Designing an antibody against a Streptomyces MD-2-related lipid-recognition domain

This site on the MD-2-related lipid-recognition domain-containing protein from Streptomyces mixes oily side chains with lysines and acids, spread over strands and loops. An antibody Fv has to cover the nonpolar surface without stranding the charges beside it. All structures and outcomes here are computer predictions, not laboratory measurements.

Target sequence: MSGFSYRDQGLPTDPLQIQHISITPDPPKQGAVLKAVITATVQEEMTDGAYIDVTVKLGLIKLFSKTYNLFEKLKGDTSEGWSLTATPGVAGEPIKPGDIELTLTRDLKDVPHAKFTVQARAFTAADDDLAAIDFTVDLMAPPAG

Starting Fv: VH: EVQLVESGGGLVQPGGSLRLSCAASGFSVSDYEMHWVRQAPGKGLEWVASINASNGDISYADSVKGRFTISADTSKNTAYLQMNSLRAEDTAVYYCAREWWIAFDYWGQGTLVTVSS VL: DIQMTQSPSSLSASVGDRVTITCRASQSIDYQLAWYQQKPGKAPKLLIYSAILLQSGVPSRFSGSRSGTDFTLTISSLQPEDFATYYCQQSSSYPRTFGQGTKVEIK

The two are predicted to dock like this:
Amino acid sequence: MSGFSYRDQGLPTDPLQIQHISITPDPPKQGAVLKAVITATVQEEMTDGAYIDVTVKLGLIKLFSKTYNLFEKLKGDTSEGWSLTATPGVAGEPIKPGDIELTLTRDLKDVPHAKFTVQARAFTAADDDLAAIDFTVDLMAPPAG
Amino acid sequence: EVQLVESGGGLVQPGGSLRLSCAASGFSVSDYEMHWVRQAPGKGLEWVASINASNGDISYADSVKGRFTISADTSKNTAYLQMNSLRAEDTAVYYCAREWWIAFDYWGQGTLVTVSS
Amino acid sequence: DIQMTQSPSSLSASVGDRVTITCRASQSIDYQLAWYQQKPGKAPKLLIYSAILLQSGVPSRFSGSRSGTDFTLTISSLQPEDFATYYCQQSSSYPRTFGQGTKVEIK
């Protein structure tokens, strides 16, 4: 039984088009390292100053939000216990049009035992849309087996 | 297990300096914002400073700006608070704390700083 | 700066009593509030984060709630180990700010 789902909330004109997201392990396990592999197509060049607003929710209740600089994350920013890498163009700017794979890593050792919705909204430095994804991480789902 | 151990407190004269250390284990200081919070004898809690060691973001309480410097050495997994131009009102137990989910989930036991002639 | 006004400053209660402590923020902080317990000579201990979520290892008699900018910590049935000072803390913005504390004493 999967403890992960996502919904693309972006527009087909957004520079980053999400193809697929998978996680390992699924269901996600508290105390394990979560790895998310995001396959996407870049339609327009993405440049420095791009940022990601992340909102963590429990149902309709917004627990908190934080803003991250996209290229600082790609350069090795591990703040808030998660990291992001890109293939091709490791930690590089600008990100050119074409297919891209983003890998997100998060150690779940101190994450609450709950079912969360996470809203990710990415923007250019000029505040134009880049991508929008909602995803559910269910840490209460029974382990497979 | 997560542990935070402060050290470097002591008695110092007004105008003097001290450097506090917060040695962390069970996690990397680069993965969490680290904070200093102080408590004067018989008083409440007062936030002092924070650092994100991964991106270098730093914040200070107004009462300490220009006198205190927070830093981190990720190779030693340790946060520091350099305290200069100390005043009697800086007398307090100084705690270091880790921020997680916008809350301080682990605290050290504190180190006492006494500023007195 | 966001001011956190905590009340009462102290209260006396008996084991088994329901205890309510309130904290008011000077502006909206959504659910970005924490509650801590501190016993004499000890570091604070996190009880509630995000205004309503119970920290791991904290007894279920502790709960948090929000109504606008008013936040409540409730102890449903006070136990001997709950006599302590309680602090709220907002984390919506820097500087992080605490309420003045509420001392809960044996009646």

Numbering runs sequentially along each chain, and VH or VL marks the antibody's residues. At the start, VH Trp100 and Trp101 lie against target Pro112, with Trp101 also reaching Phe64 and Phe116. VL lines the target strand from Ile61 to Phe64.

The first mutant combines VH I102Y with VL D30L/Q32E. VH Ile102 and VL Gln32 touch target Phe64, while VL Asp30 forms a salt bridge with target Lys62. Predicted affinity rises sharply, and all three mutations are kept. VH Tyr102 retains Phe64 and adds a hydrogen bond to target Glu80, VL Leu30 covers target Leu63 and Phe64, and VL Glu32 pairs with target Lys66. Elsewhere, VL Tyr31 gains a backbone hydrogen bond to Leu63, VH Glu33 loses Lys66, and VH Asp31 leaves target Thr78 and Glu80 for Lys109. Covering the oily patch while satisfying nearby charges probably explains the gain, though no one mutation can take the credit.

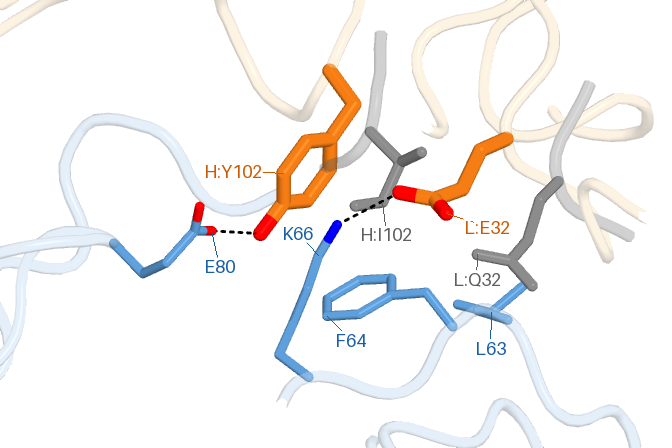
VH I102Y and VL Q32E near target Phe64, Lys66 and Glu80, with old side chains gray, new ones orange and target residues blue. In every panel, a dashed line is a polar contact in that particular model; the discussion ignores those that don't recur across predictions.

Next comes VL L30Y/E32I, replacing the leucine on target Leu63 and Phe64 and the glutamate paired with Lys66. It underperforms badly in silico, with no reliable pose. Isoleucine cannot form the salt bridge, and tyrosine may be too bulky.

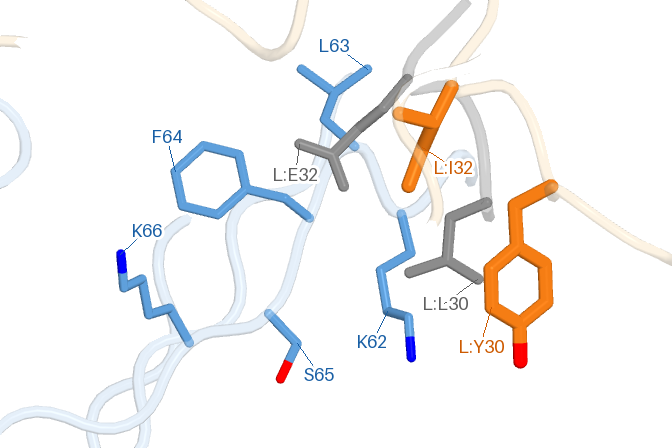
VL L30Y/E32I beside target Leu63, Phe64 and Lys66.

VH D31Y/Y32R/W101M alters the residues on target Lys109 and Asp110, plus the tryptophan spanning Val56, Phe64, Val111, Pro112 and Phe116. Predicted affinity falls steeply, and the Fv cannot be placed with confidence. Flexible methionine may be a poor substitute for a broad ring, but a salt bridge to Lys109 is removed too.

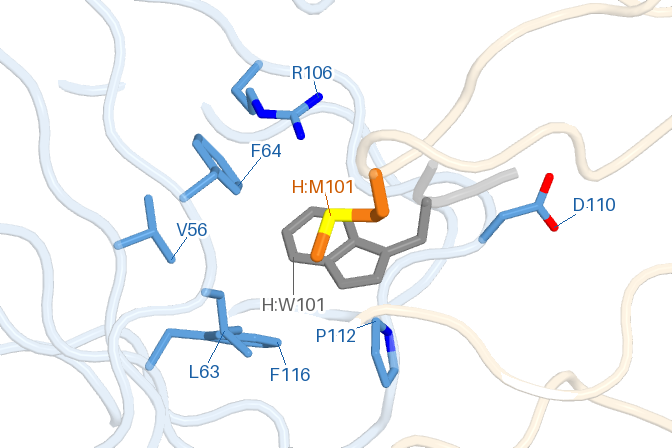
VH W101M among target Val56, Phe64, Pro112 and Phe116.

In VH Y32W with VL Y49K/S92D, the outgoing residues respectively touch target Asp110, rest on Pro112 and graze Lys66. The set is expected to hurt greatly, and its pose is uncertain. Aromatic rings stack well on proline, so losing VL Tyr49 is one plausible cause.

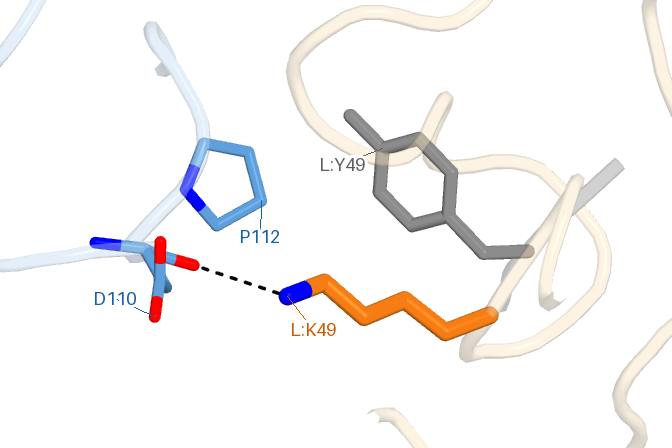
VL Y49K near target Asp110 and Pro112.

VH Y32F/I58T removes the hydroxyl from the ring against target Asp110 and changes an isoleucine with no steady contact. This pair is expected to help and is carried forward. VH Phe32 touches both target Lys109 and Asp110, and VL Ser92 gains a hydrogen bond to Lys66 through its backbone. VH Thr58 makes no lasting contact. The ring may sit better, but the two mutations are not separated.

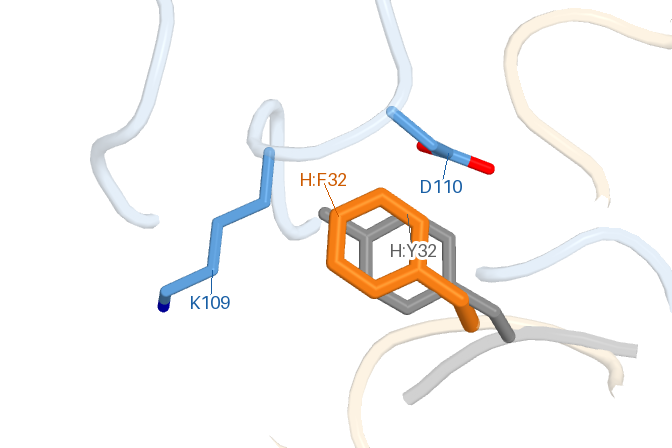
VH Y32F beside target Lys109 and Asp110.

VH S28T/F32Y with VL S92K changes a serine without steady contacts, the ring on target Lys109 and Asp110, and the serine bonded to Lys66. It underperforms the best design so far in silico. The contacts at these positions are unchanged and do not explain the drop.

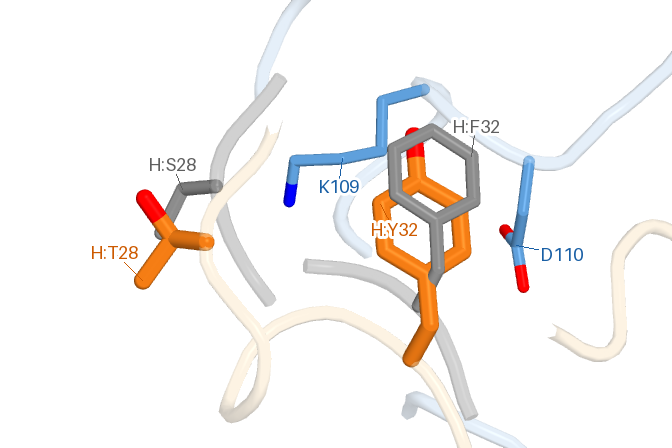
VH F32Y and S28T, with target Lys109 and Asp110.

VL L30D/Y31N/S92K replaces the two residues covering target Ile61 to Phe64, along with the serine at Lys66. Predicted affinity drops far, leaving no trustworthy pose. Small polar side chains probably cover this oily stretch poorly.

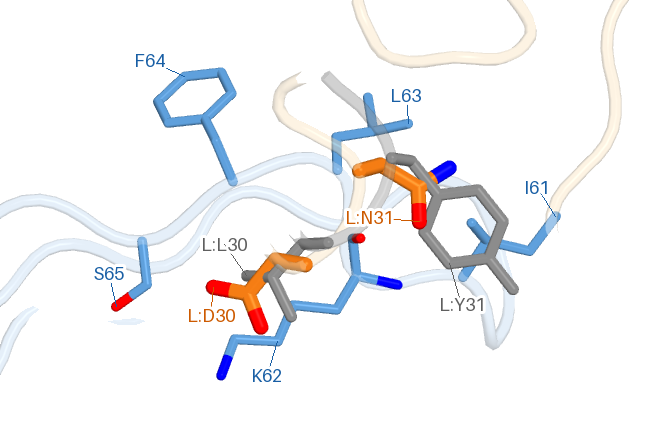
VL L30D/Y31N along target Ile61 to Ser65.

Another mutant joins VH F32Y to VL S91T/S92K. The phenylalanine lies on target Lys109 and Asp110, VL Ser91 brushes Lys66, and VL Ser92 hydrogen-bonds to it. This one outperforms in silico and becomes the best design so far. VH Tyr32 keeps the same partners, VL Thr91 has no steady contact, and VL Lys92 only skims target Ser65 and Lys66. VH Tyr102 now also rests against Lys66, and VH Asp31 no longer sits near the like charge of target Asp107. Since F32Y and S92K also appeared in a losing mutant, the difference lies in adding VL S91T, omitting VH S28T, or both, perhaps through small loop shifts.

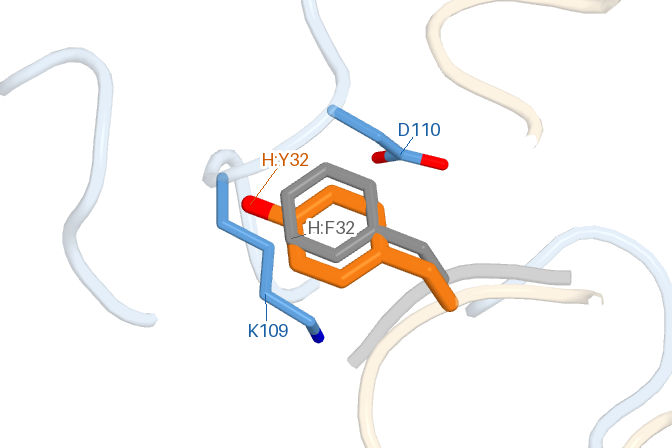
VH F32Y next to target Lys109 and Asp110.

VH Y32N with VL Y49P takes one tyrosine off target Lys109 and Asp110 and another off Pro112. The pair is expected to hurt severely, and no convincing pose emerges. Two rings are lost, and proline may also distort the VL framework.

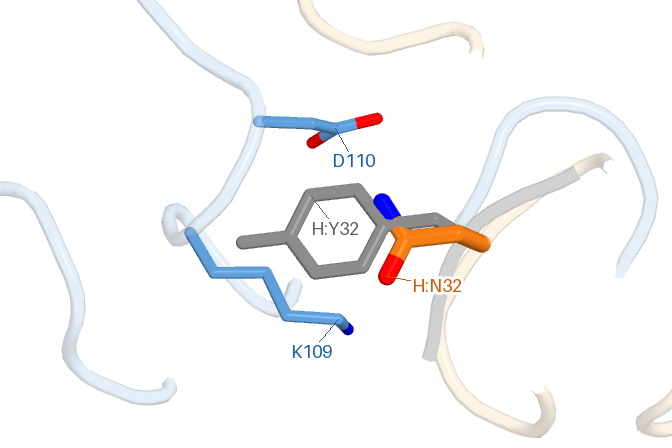
VH Y32N laid onto the earlier design's pose, near target Lys109 and Asp110.

VH Y32S with VL E32F changes the same VH tyrosine and the glutamate touching target Phe64 and Lys66. Predicted affinity falls a long way, with the pose unresolved. Serine offers little surface, and phenylalanine likely leaves Lys66 short of a charged partner.

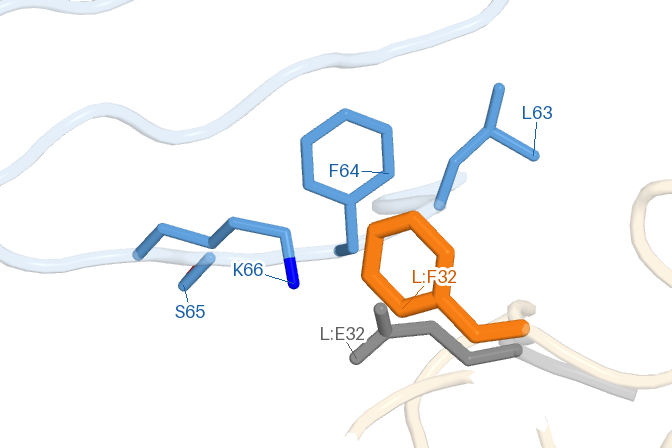
VL E32F laid onto the earlier design's pose, beside target Phe64 and Lys66.

VL I29L/L30E/Y31F alters an isoleucine grazing target Leu63, the leucine on Leu63 and Phe64, and the tyrosine along Ile61 to Leu63. It underperforms heavily in silico and yields no dependable complex. Two mutations are conservative, so suspicion falls on placing an acid against nonpolar side chains.

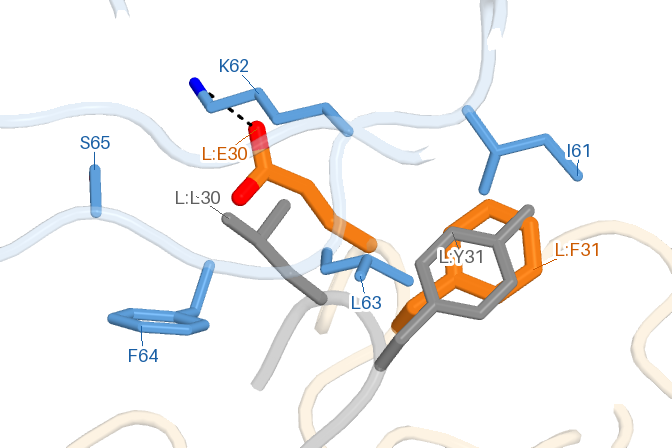
VL Y31F and L30E along target Ile61 to Ser65.

VH W101L with VL L30I/Y31L changes the tryptophan between target Phe64 and Pro112 and both residues over Leu63. Predicted affinity plunges, and the pose is unreliable. All three replacements are hydrophobic, which suggests that size and shape matter as well as oiliness.

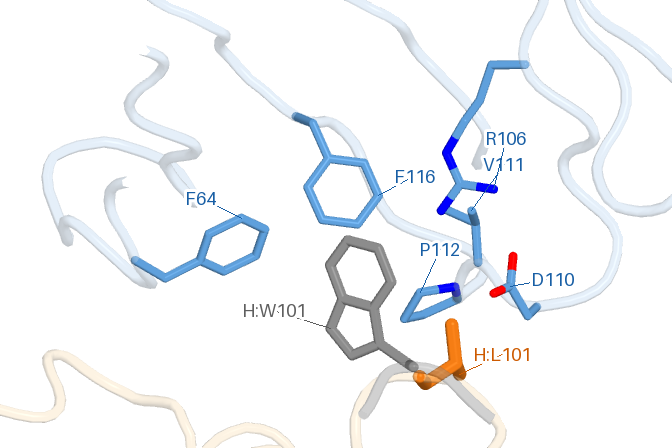
VH W101L laid onto the earlier design's pose, among target Phe64, Val111, Pro112 and Phe116.

VH Y32H with VL I52D replaces the ring on target Lys109 and Asp110 and an isoleucine just reaching Ile61. A large loss of affinity is predicted, without a settled pose. Histidine may cover the loop less well, or aspartate may be unwelcome beside Ile61.

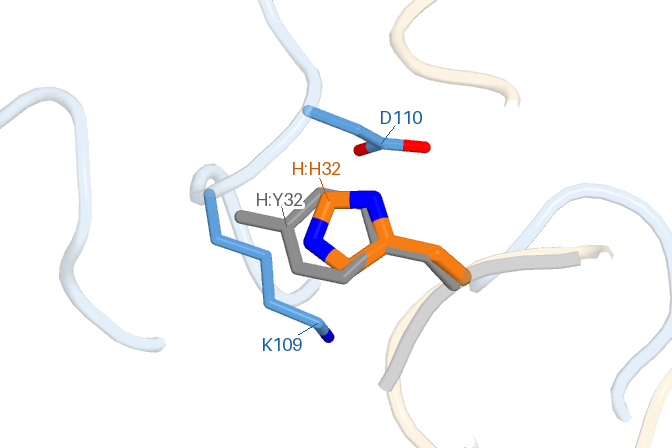
VH Y32H laid onto the earlier design's pose, by target Lys109 and Asp110.

VL I29Y/S50D changes two residues in only light contact with target Leu63. It is expected to hurt greatly, and the model finds no clear pose. Such slight contacts explain little, though tyrosine could crowd its loop and aspartate brings charge near a leucine.

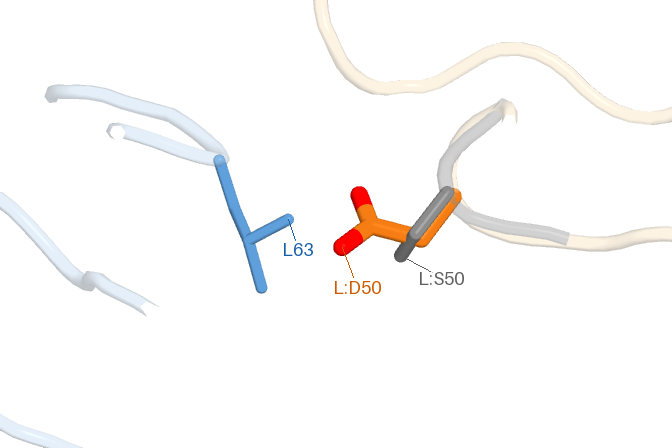
VL S50D laid onto the earlier design's pose, near target Leu63.

VH Y102W with VL Y49F swaps the tyrosine touching target Phe64, Lys66 and Glu80 and the one on Pro112. It falls far behind in silico, with no credible placement. Both positions stay aromatic, so the lost hydroxyls, one of them probably bonded to Glu80, or tryptophan's bulk may be responsible.

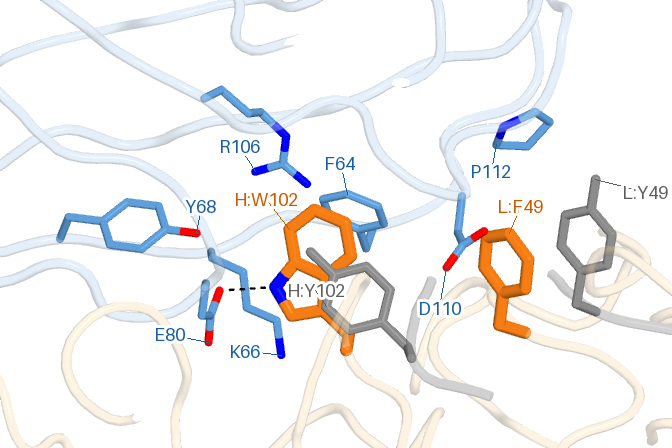
VH Y102W and VL Y49F, with target Phe64, Lys66, Glu80 and Pro112.

VH Y32R/N52D with VL E32Q changes the ring on target Lys109 and Asp110, an asparagine with no steady contact, and the acid paired with Lys66. Predicted affinity falls sharply, and the pose is again uncertain. Glutamine keeps the shape but loses the charge, while arginine could repel Lys109. Either might contribute.

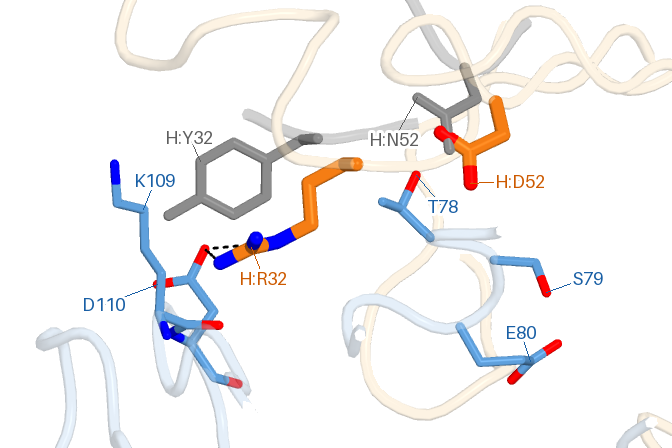
VH Y32R/N52D near target Thr78, Glu80, Lys109 and Asp110.

The best design overall carries VH I58T/I102Y and VL D30L/Q32E/S91T/S92K, with VH Tyr32 restored. It far outperforms the start in silico and has a confidently modelled interface.

Final Fv: VH: EVQLVESGGGLVQPGGSLRLSCAASGFSVSDYEMHWVRQAPGKGLEWVASINASNGDTSYADSVKGRFTISADTSKNTAYLQMNSLRAEDTAVYYCAREWWYAFDYWGQGTLVTVSS VL: DIQMTQSPSSLSASVGDRVTITCRASQSILYELAWYQQKPGKAPKLLIYSAILLQSGVPSRFSGSRSGTDFTLTISSLQPEDFATYYCQQTKSYPRTFGQGTKVEIK

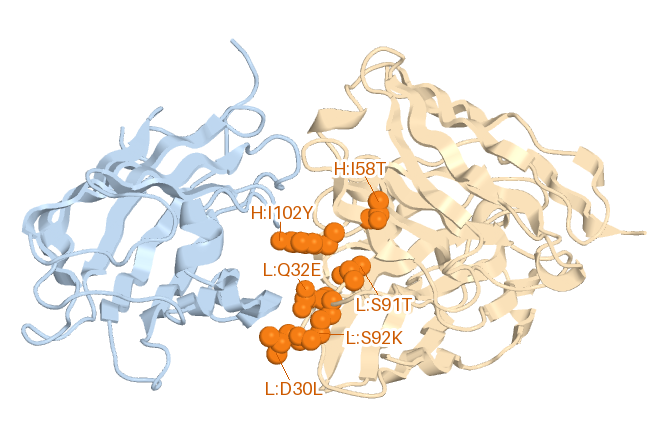
The whole final complex, with the target pale blue, the Fv pale orange and side chains that differ from the start as orange spheres.

The predictions favor a hydrophobic center with matched polar partners around it. They place tryptophan at VH 101 across target Phe64, Val111, Pro112 and Phe116, with VH Trp100 and VL Tyr49 also on Pro112. The target's Ile61 to Phe64 strand suits leucine at VL 30 and tyrosine at VL 31. Target Lys66 is served by glutamate at VL 32, Glu80 by tyrosine at VH 102, and Lys109 and Asp110 by tyrosine or phenylalanine at VH 32.

The predictions disfavor acids against the oily strand, removing the charge at VL 32, and shrinking or enlarging the interface rings. Every mutant changed several residues, so these preferences are inferred from combinations and remain to be tested singly.